# Swapping residues in a nanobody against a streptococcal histidine triad protein

The target is a pneumococcal-type histidine triad protein from Streptococcus, possibly a single domain of it: MAEIDQEEGISAEQIVVNITEDGYVTSHGDHYHFYNGKVPFDALISQELIWTDATYQLDKADIVNEVEDGYIIKRQDAYYLYLREGSQKVRIRQ

The starting nanobody, numbered sequentially rather than by an antibody scheme: DVQLQESGGGLVQAGGSLRLSCAASGSSVRFNLQGWWRQAPGKEREFVARIFRTGSTYLADSVKGRFTISIDSAENTLALQMNRLKPEDTAVYYCFAMGSKEYWGQGTQVTVSS

In silico complex, binder last:
Amino acid sequence: MAEIDQEEGISAEQIVVNITEDGYVTSHGDHYHFYNGKVPFDALISQELIWTDATYQLDKADIVNEVEDGYIIKRQDAYYLYLREGSQKVRIRQ
Amino acid sequence: DVQLQESGGGLVQAGGSLRLSCAASGSSVRFNLQGWWRQAPGKEREFVARIFRTGSTYLADSVKGRFTISIDSAENTLALQMNRLKPEDTAVYYCFAMGSKEYWGQGTQVTVSS
């Protein structure tokens, strides 16, 4: 991680805290970084973005893109991480 | 479209308290993340506090233990309780709210006299 010290959303310390229509926002301590485009496959993602409503069944029409622990979905004018069945939560952070 | 409006700013003596509010109006939009930034004259914008829709909070080290961020039962009202205010807290305070889009308030002045 220290050997790959990049500020463009791939730092192990940068955690996705919000996803927007045109990009995503990462947090690194008290700093926010704003990026265009889709959440990268290997992004670290805040547990606060995990979709928790068990009554919803994943609909392909809601999927924006895939990430390591599941799928970024758009629901009710907001974006969430829908965990893949059996996910090990390898990229989830607090 | 959503519009954010801050209120509760003003002049207060050091050691005093203020409560800022941020109301959202316009389209019905969900926010996953809301918070406050501040900017003092001649300084760069500084993060103050954020709160997730789940209730999880983060506060900057400079205000930790003195400020509390909260959301009223309606998702459209964000609050910042500021206690034990110091002259160094003097700034324009801006609320922000984020979901599928990012929204910023116009700011409210907080002035802390010694």
């Amino acid at each position: 991680m220290a050997e790959i010290d990049q500020e463009e959303g791939i730092s192990a310390e940068q955690i996705v805290v919000n996803i927007t229509e045109d990009g995503y926002v990462t947090s690194h301590g008290d700093h926010y970084h704003f990026y265009n485009g889709k959440v990268p496959f290997d992004a670290l993602i805040s547990q606060e973005l995990i979709w928790t409503d068990a009554t919803y069944q994943l609909d392909k029409a809601d999927i924006v893109n895939e990430v390591e622990d599941g799928y970024i979905i758009k629901r009710q004018d907001a974006y969430y991480l829908y965990l893949r069945e059996g996910s090990q939560k390898v990229r989830i952070r607090q | 479209d959503v519009q954010l409006q801050e209120s509760g700013g003003g002049l207060v003596q050091a050691g005093g308290s203020l409560r800022l509010s941020c109301a959202a109006s316009g389209s019905s939009v969900r926010f996953n993340l809301q918070g406050w930034w501040r900017q003092a004259p001649g300084k760069e914008r500084e993060f103050v506090a954020r709160i997730f829709r789940t209730g999880s909070t983060y506060l900057a080290d400079s205000v930790k233990g003195r400020f509390t961020i909260s959301i009223d039962s309606a998702e459209n009202t964000l609050a910042l309780q500021m206690n034990r205010l110091k002259p160094e807290d003097t700034a324009v305070y801006y609320c922000f709210a984020m979901g599928s889009k990012e929204y910023w308030g116009q700011g409210t002045q907080v002035t802390v006299s010694s």

All structures and binding changes here are computed predictions, and none is confirmed by measurement.

## 1. R30Q

Should I worry that R30Q might wreck binding?

No, predicted binding stays about the same. Arg30, in the binder's CDR1 loop, hydrogen-bonds to and rests against target Gln76. Glutamine only grazes target Gln76, Asp77 and Ala78. Losing the bond at so little cost suggests that it contributes little. The starting design stays.

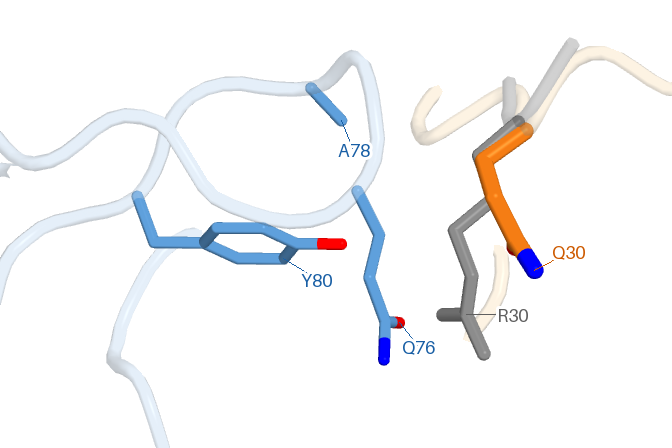
R30Q near target Gln76, Ala78 and Tyr80, with the old side chain gray, the new one orange and target residues blue. Only one of the repeated predictions is pictured each time, with dashes for its possible hydrogen bonds; the text follows the consensus of the predictions, so the two can differ.

## 2. T54D/G99V/S100R

Can you tell me whether T54D/G99V/S100R improves or worsens binding?

It is predicted to worsen it greatly. Binder Thr54 in CDR2 hydrogen-bonds to target Glu48. In CDR3, the backbones of Gly99 and Ser100 bond to target Asn18 and Glu21, respectively. The variant has no reliable modelled position. Aspartate may repel Glu48, and the larger side chains may crowd CDR3, but these effects cannot be separated. None of the swaps is kept.

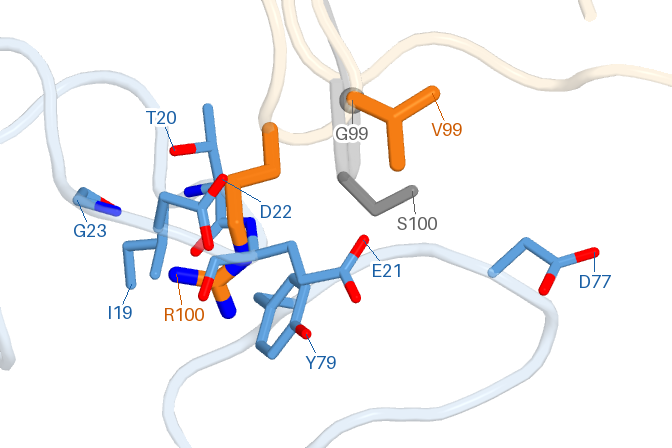
S100R and G99V, laid onto the earlier pose, near target Thr20, Glu21, Asp77 and Tyr79.

## 3. S28T/R50L/T54D

In your view, is S28T/R50L/T54D a gain or a loss for binding?

It is a large predicted loss, and is dropped. Binder Ser28 in CDR1 only brushes target Asp77, but Arg50 in CDR2 hydrogen-bonds to target Ser27 and Tyr32. A leucine side chain cannot make those bonds, and binder Asp54 would again face the negative charge of target Glu48. The variant cannot be placed confidently, so the blame remains unassigned.

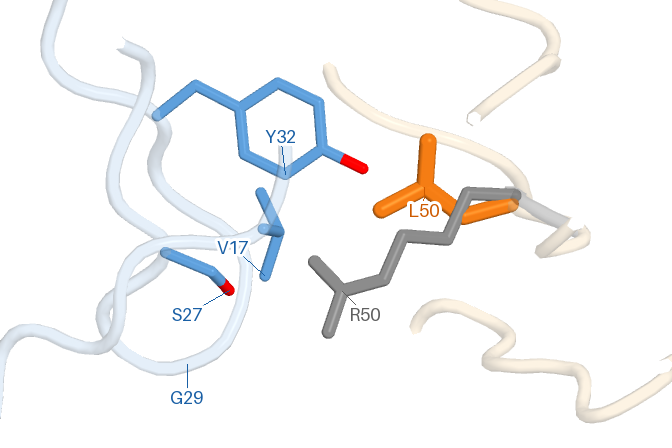
R50L, laid onto the earlier pose, near target Val17, Ser27, Gly29 and Tyr32.

## 4. L33I

Is there reason to fear that L33I harms binding?

Yes, binding is predicted to be far worse. Leu33 in the binder's CDR1 sits against target Val17, and with isoleucine no dependable complex emerges. The two side chains match in size and are both hydrophobic, but isoleucine branches nearer the backbone, so shape probably matters here. Leucine stays.

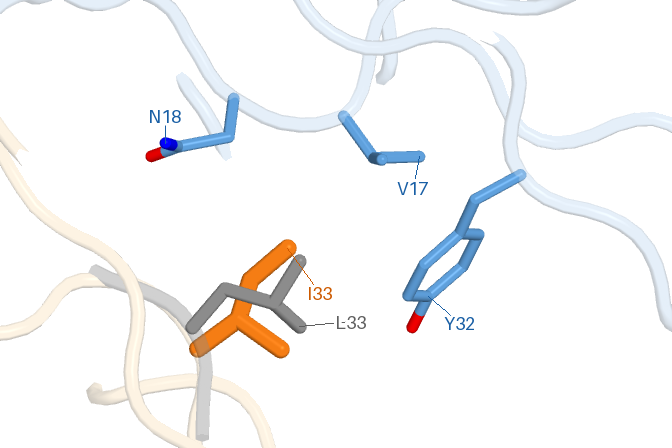
L33I near target Val17, Asn18 and Tyr32.

## 5. L33N/S56G/S100F

Does L33N/S56G/S100F improve or worsen binding?

It sharply worsens predicted binding and leaves the binder's placement uncertain. Asparagine puts a polar group where binder Leu33 meets target Val17. Glycine removes the CDR2 hydroxyl of Ser56, a residue that bonds to target Glu48. Phenylalanine may be too large where binder Ser100 fits against target Asp77 and Tyr79. Any of these could hurt, and all are discarded.

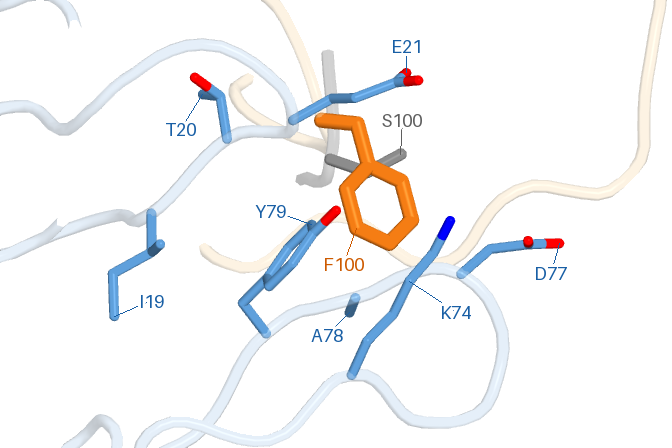
S100F, laid onto the earlier pose, near target Glu21, Asp77, Ala78 and Tyr79.

## 6. R50K/Y58R/G99E

Would you call R50K/Y58R/G99E a gain or a loss?

It is a heavy predicted loss, with no trustworthy arrangement of the complex. Lysine keeps the charge of binder Arg50 but may not bridge target Ser27 and Tyr32. Glutamate may disturb the backbone bond from binder Gly99 to target Asn18. Tyr58 in CDR2 has no steady contact to lose, though arginine there could still interfere. The starting design stays.

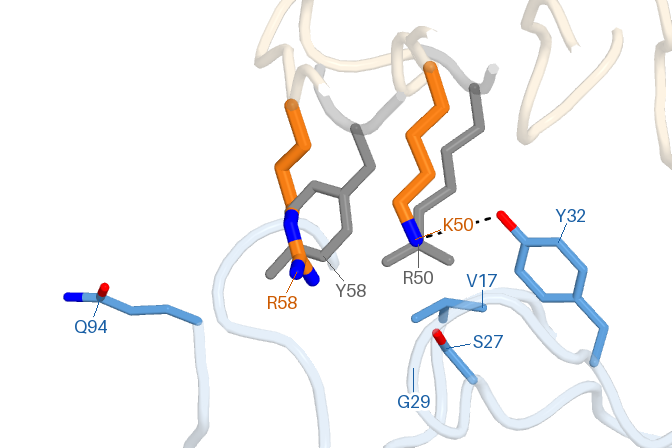
R50K and Y58R near target Val17, Ser27, Gly29 and Tyr32.

## 7. L59N

Should I be concerned that L59N might spoil binding?

No, it seems to leave predicted binding alone. Binder Leu59 in CDR2 has no consistent target contact, and asparagine just reaches target Asp30. Elsewhere, binder Arg50 loses its contacts with target Ser27 and Tyr32, while binder Tyr58, Asp61 and Met98 gain contacts with target Gly29, Asp30 and Val25, respectively. These changes may cancel out. The swap is not kept.

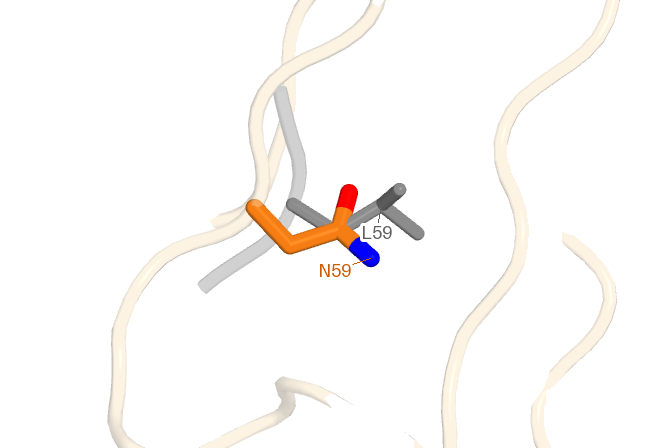
L59N, with no target residue close enough to be drawn.

## 8. R30I

Can you tell me whether R30I helps or hurts binding?

It is predicted to help. Binder residue 30 gives up its hydrogen bond to target Gln76 and settles against target Ala78. A compact hydrophobic side chain plausibly gains more by covering alanine's methyl group than flexible arginine gains from a bond that competes with water. The neutral R30Q result fits, since removing arginine is not enough by itself. This variant becomes the best design so far.

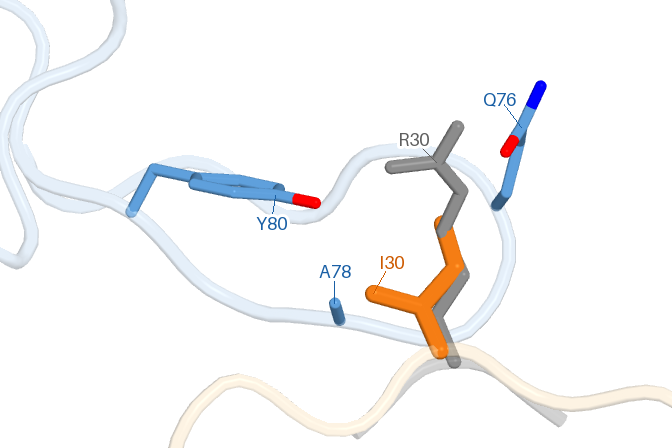
R30I near target Gln76, Ala78 and Tyr80.

## 9. F52R

Is F52R a gain or a loss for binding, in your view?

It is a large predicted loss. Phe52 in the binder's CDR2 lies against target Val17 and Glu48. Arginine might seem a natural partner for the glutamate, yet the variant finds no convincing position. The ring probably supplies a nonpolar fit that an opposite charge cannot replace. Phenylalanine stays.

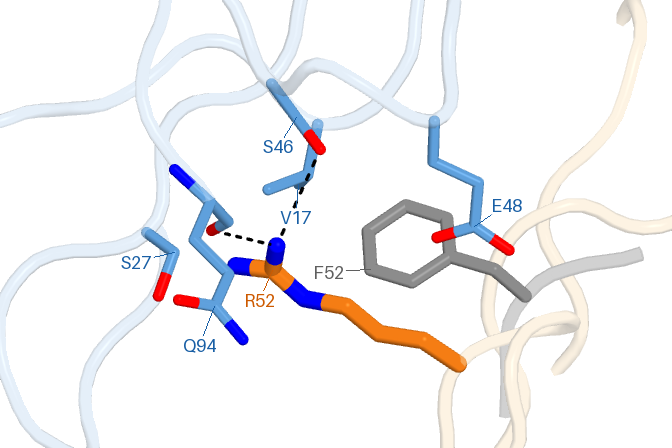
F52R near target Val17, Ser27, Ser46 and Glu48.

## 10. Y58F/K101S/E102N

Should I worry that Y58F/K101S/E102N might wreck binding?

No, it is expected to enhance it. Binder Tyr58, which now hydrogen-bonds to target Asp30, becomes a phenylalanine that skims target Gly29. In CDR3, residue 101 shifts its light contact from target Glu21 to Thr20. Binder residue 102 trades packing against target Thr20 and Phe34 for a hydrogen bond to target Asn18, and binder Arg50 loosens from target Tyr32.

The new bond may help, as may removing a glutamate near an acidic target, but no swap is tested alone. All three join R30I in the best design so far.

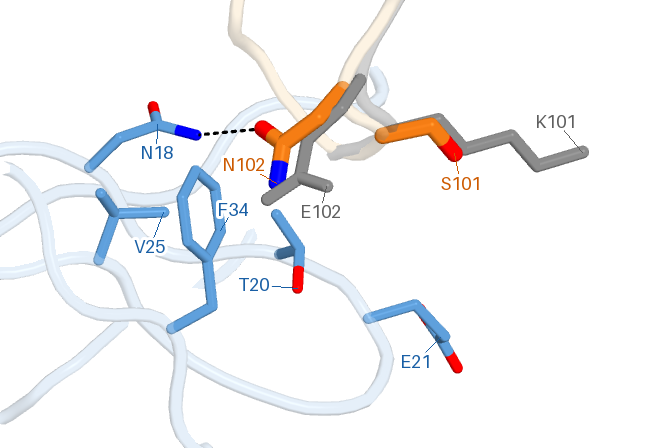
E102N and K101S near target Asn18, Thr20, Glu21 and Phe34.

## 11. L33F

Does L33F strengthen or weaken binding?

It is predicted to weaken it greatly. Binder Leu33 now touches target Val17 and Tyr32. Phenylalanine keeps both and adds target Asn18, while binder Arg50 regains packing and a hydrogen bond with target Tyr32. These contacts do not explain the loss, although the larger ring may strain the fit. The swap is rejected.

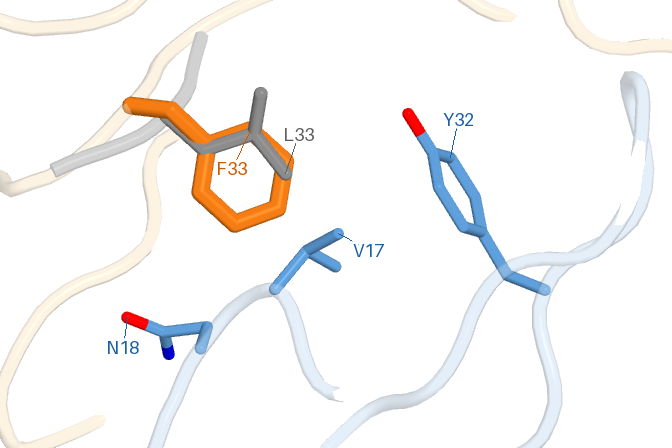
L33F near target Val17, Asn18 and Tyr32.

## 12. F52R

Would you judge F52R a gain or a loss with Y58F/K101S/E102N in place?

It is again a large predicted loss. Binder Phe52 still rests on target Val17 and Glu48, and arginine again leaves the complex unresolved. The changes elsewhere apparently do not relieve the need for this ring, which stays.

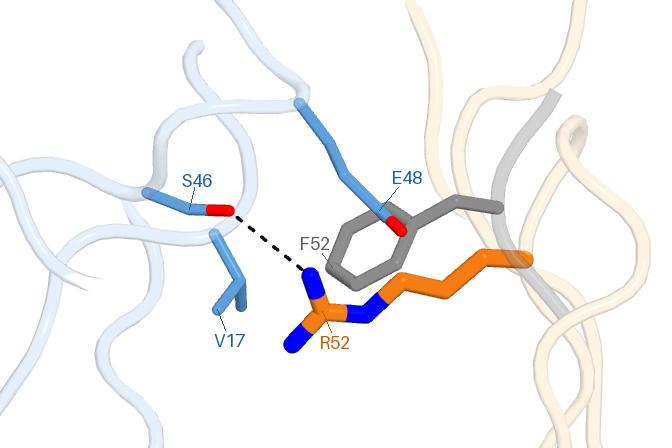
F52R near target Val17, Ser46 and Glu48.

## 13. F52I

Is there reason to fear that F52I harms binding?

Yes, predicted binding falls steeply. Isoleucine keeps binder position 52 hydrophobic, yet the variant has no dependable placement. Hydrophobicity alone therefore seems insufficient, and spanning target Val17 and Glu48 may take phenylalanine's reach and flat face. The swap is dropped.

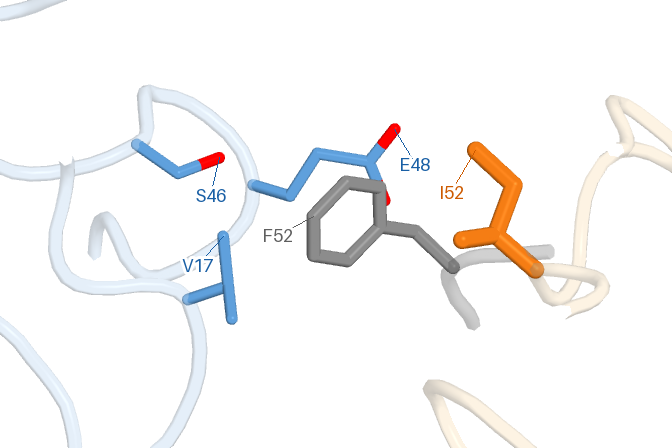
F52I near target Val17, Ser46 and Glu48.

## 14. F52K/M98R/S101H

Can you tell me whether F52K/M98R/S101H improves or worsens binding?

It is predicted to worsen it severely, with no reliable complex. Besides removing the binder's Phe52 ring, it puts a charge where Met98 in CDR3 nestles among target Asn18, Val25, Tyr32 and Phe34, a largely nonpolar patch. Binder Ser101 only brushes target Thr20. Since single swaps at position 52 already do great damage, the cost of the other two is unknown. None is kept.

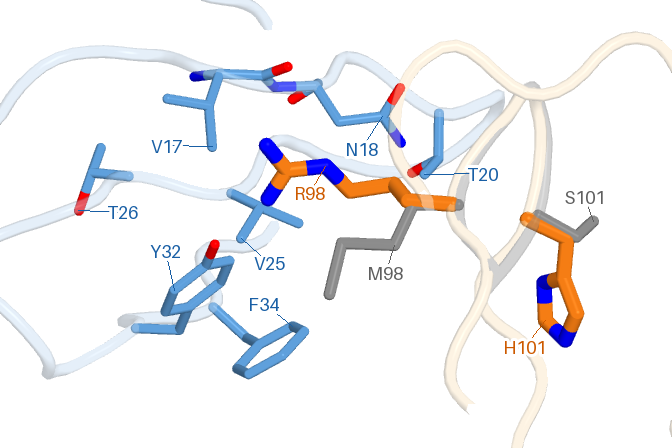
M98R and S101H, laid onto the earlier pose, near target Asn18, Thr20, Val25, Tyr32 and Phe34.

## 15. F52H

In your view, is F52H a gain or a loss?

It is a major predicted loss. Histidine offers a flat ring in place of binder Phe52, but it is smaller and more polar, and probably covers target Val17 less well. The variant cannot be positioned with confidence, so no compensating bond to target Glu48 can be claimed. Phenylalanine stays.

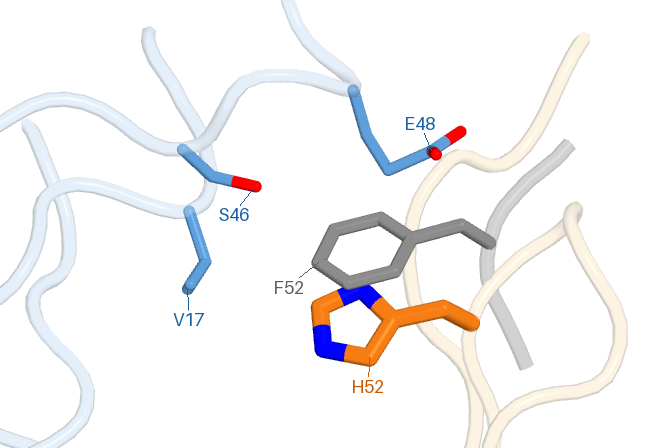
F52H near target Val17, Ser46 and Glu48.

## 16. L33F/R50Y/F52V

Should I be concerned that L33F/R50Y/F52V might spoil binding?

Yes, modelled binding is far worse, and the placement is uncertain. Both binder residues that press on target Val17 change, with Leu33 growing and Phe52 shrinking. L33F is harmful alone, and valine likely shares isoleucine's shortcomings at position 52. Binder Arg50 only grazes target Tyr32 at this stage, and the effect of replacing it is unclear. The variant is discarded.

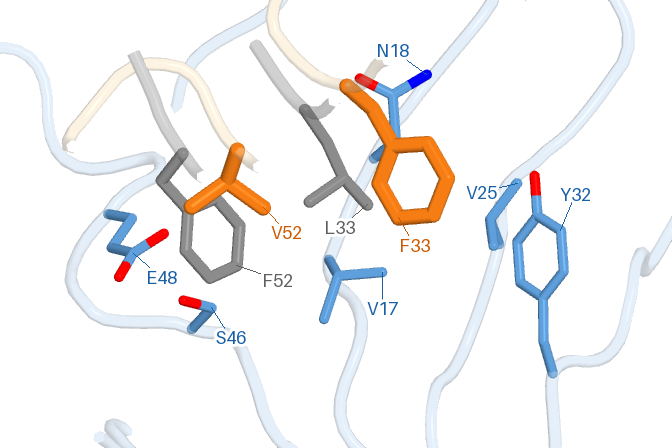
L33F and F52V near target Val17, Asn18, Tyr32 and Glu48.

## 17. F96N

Does F96N improve or worsen binding?

It is predicted to improve it. Phe96, at the base of the binder's CDR3, now has only a glancing contact with target Tyr32, as does the asparagine replacing it. Binder Arg50 resumes packing against that tyrosine, while binder Asn32 loses its packing against target Leu49. A smaller residue may let its neighbours settle, but the contacts give no clear explanation. F96N joins the best design so far.

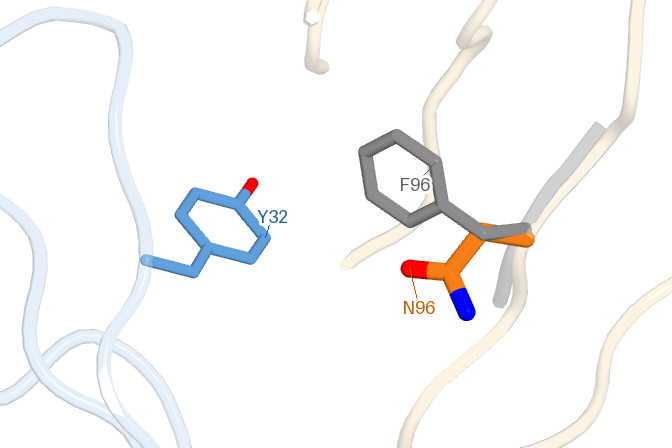
F96N near target Tyr32.

## 18. L33D/S100G/S101Y

Would you call L33D/S100G/S101Y a gain or a loss?

It is a large predicted loss, without a credible bound position. Aspartate would bury a charge where binder Leu33 meets target Val17, Asn18 and Tyr32. Glycine removes the side chain of binder Ser100, which bonds to target Asp77 and touches target Tyr79. Tyrosine adds bulk near target Thr20. Position 33 is a likely contributor, though it is not isolated here. All three swaps are dropped.

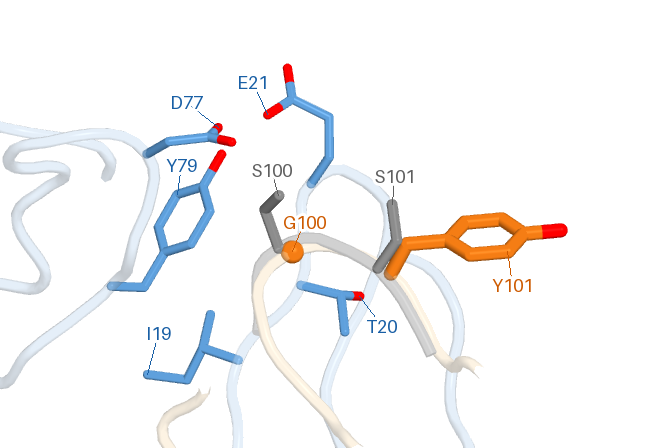
S100G and S101Y, laid onto the earlier pose, near target Thr20, Glu21, Asp77 and Tyr79.

## 19. L33Y

Should I worry that L33Y might wreck binding?

Yes, binding is predicted to be much worse, and no well-defined complex results. Tyrosine brings a large ring and a hydroxyl to the space binder Leu33 fills beside target Val17, Asn18 and Tyr32. Together with L33I and L33F, this suggests a site closely matched to leucine, which stays.

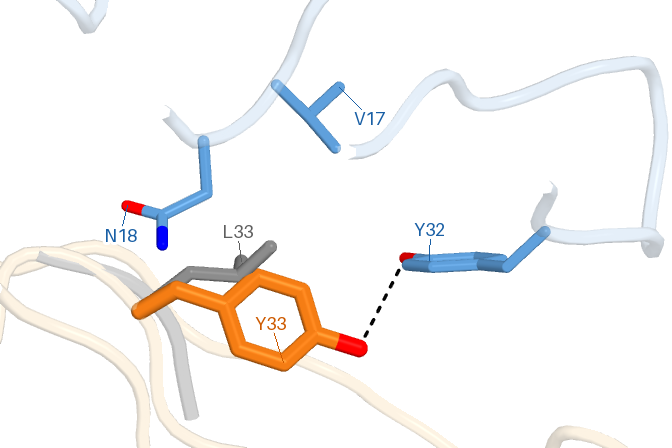
L33Y near target Val17, Asn18 and Tyr32.

## What this target wants from a binder

The best design overall carries R30I/Y58F/F96N/K101S/E102N. It has a confidently modelled interface and is predicted to bind far better than the start.

Its sequence is: DVQLQESGGGLVQAGGSLRLSCAASGSSVIFNLQGWWRQAPGKEREFVARIFRTGSTFLADSVKGRFTISIDSAENTLALQMNRLKPEDTAVYYCNAMGSSNYWGQGTQVTVSS

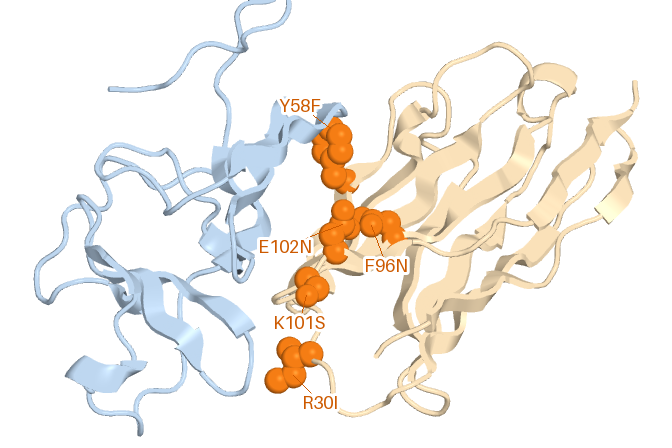
The whole final complex, with the target pale blue, the binder pale orange and side chains that differ from the start as orange spheres.

The predictions favor a precisely shaped hydrophobic centre. Binder Leu33 and Phe52 both cover target Val17, and every variant that changes either fares far worse. Binder Met98 extends this centre over target Val25, Tyr32 and Phe34, while binder Trp37 and Arg50 also lean on target Tyr32.

Around it, the favored design keeps small residues that form hydrogen bonds. Binder Thr54 and Ser56 bond to target Glu48, binder Gly99 to target Asn18, and binder Ser100 to target Glu21 and Asp77. These positions, like 50 and 98, change only in combinations, so their individual needs are less certain. Binder Asn32 and Arg53, never varied, bond to the target's Tyr79 backbone and Tyr80, respectively.

The predicted gains come at the edges, from hydrophobic isoleucine at binder position 30, asparagine at 96, and Y58F/K101S/E102N as a set. The predictions argue against reshaping or charging binder positions 33 and 52 and, more tentatively, against an acid facing target Glu48 or bulky side chains at binder positions 99 and 100.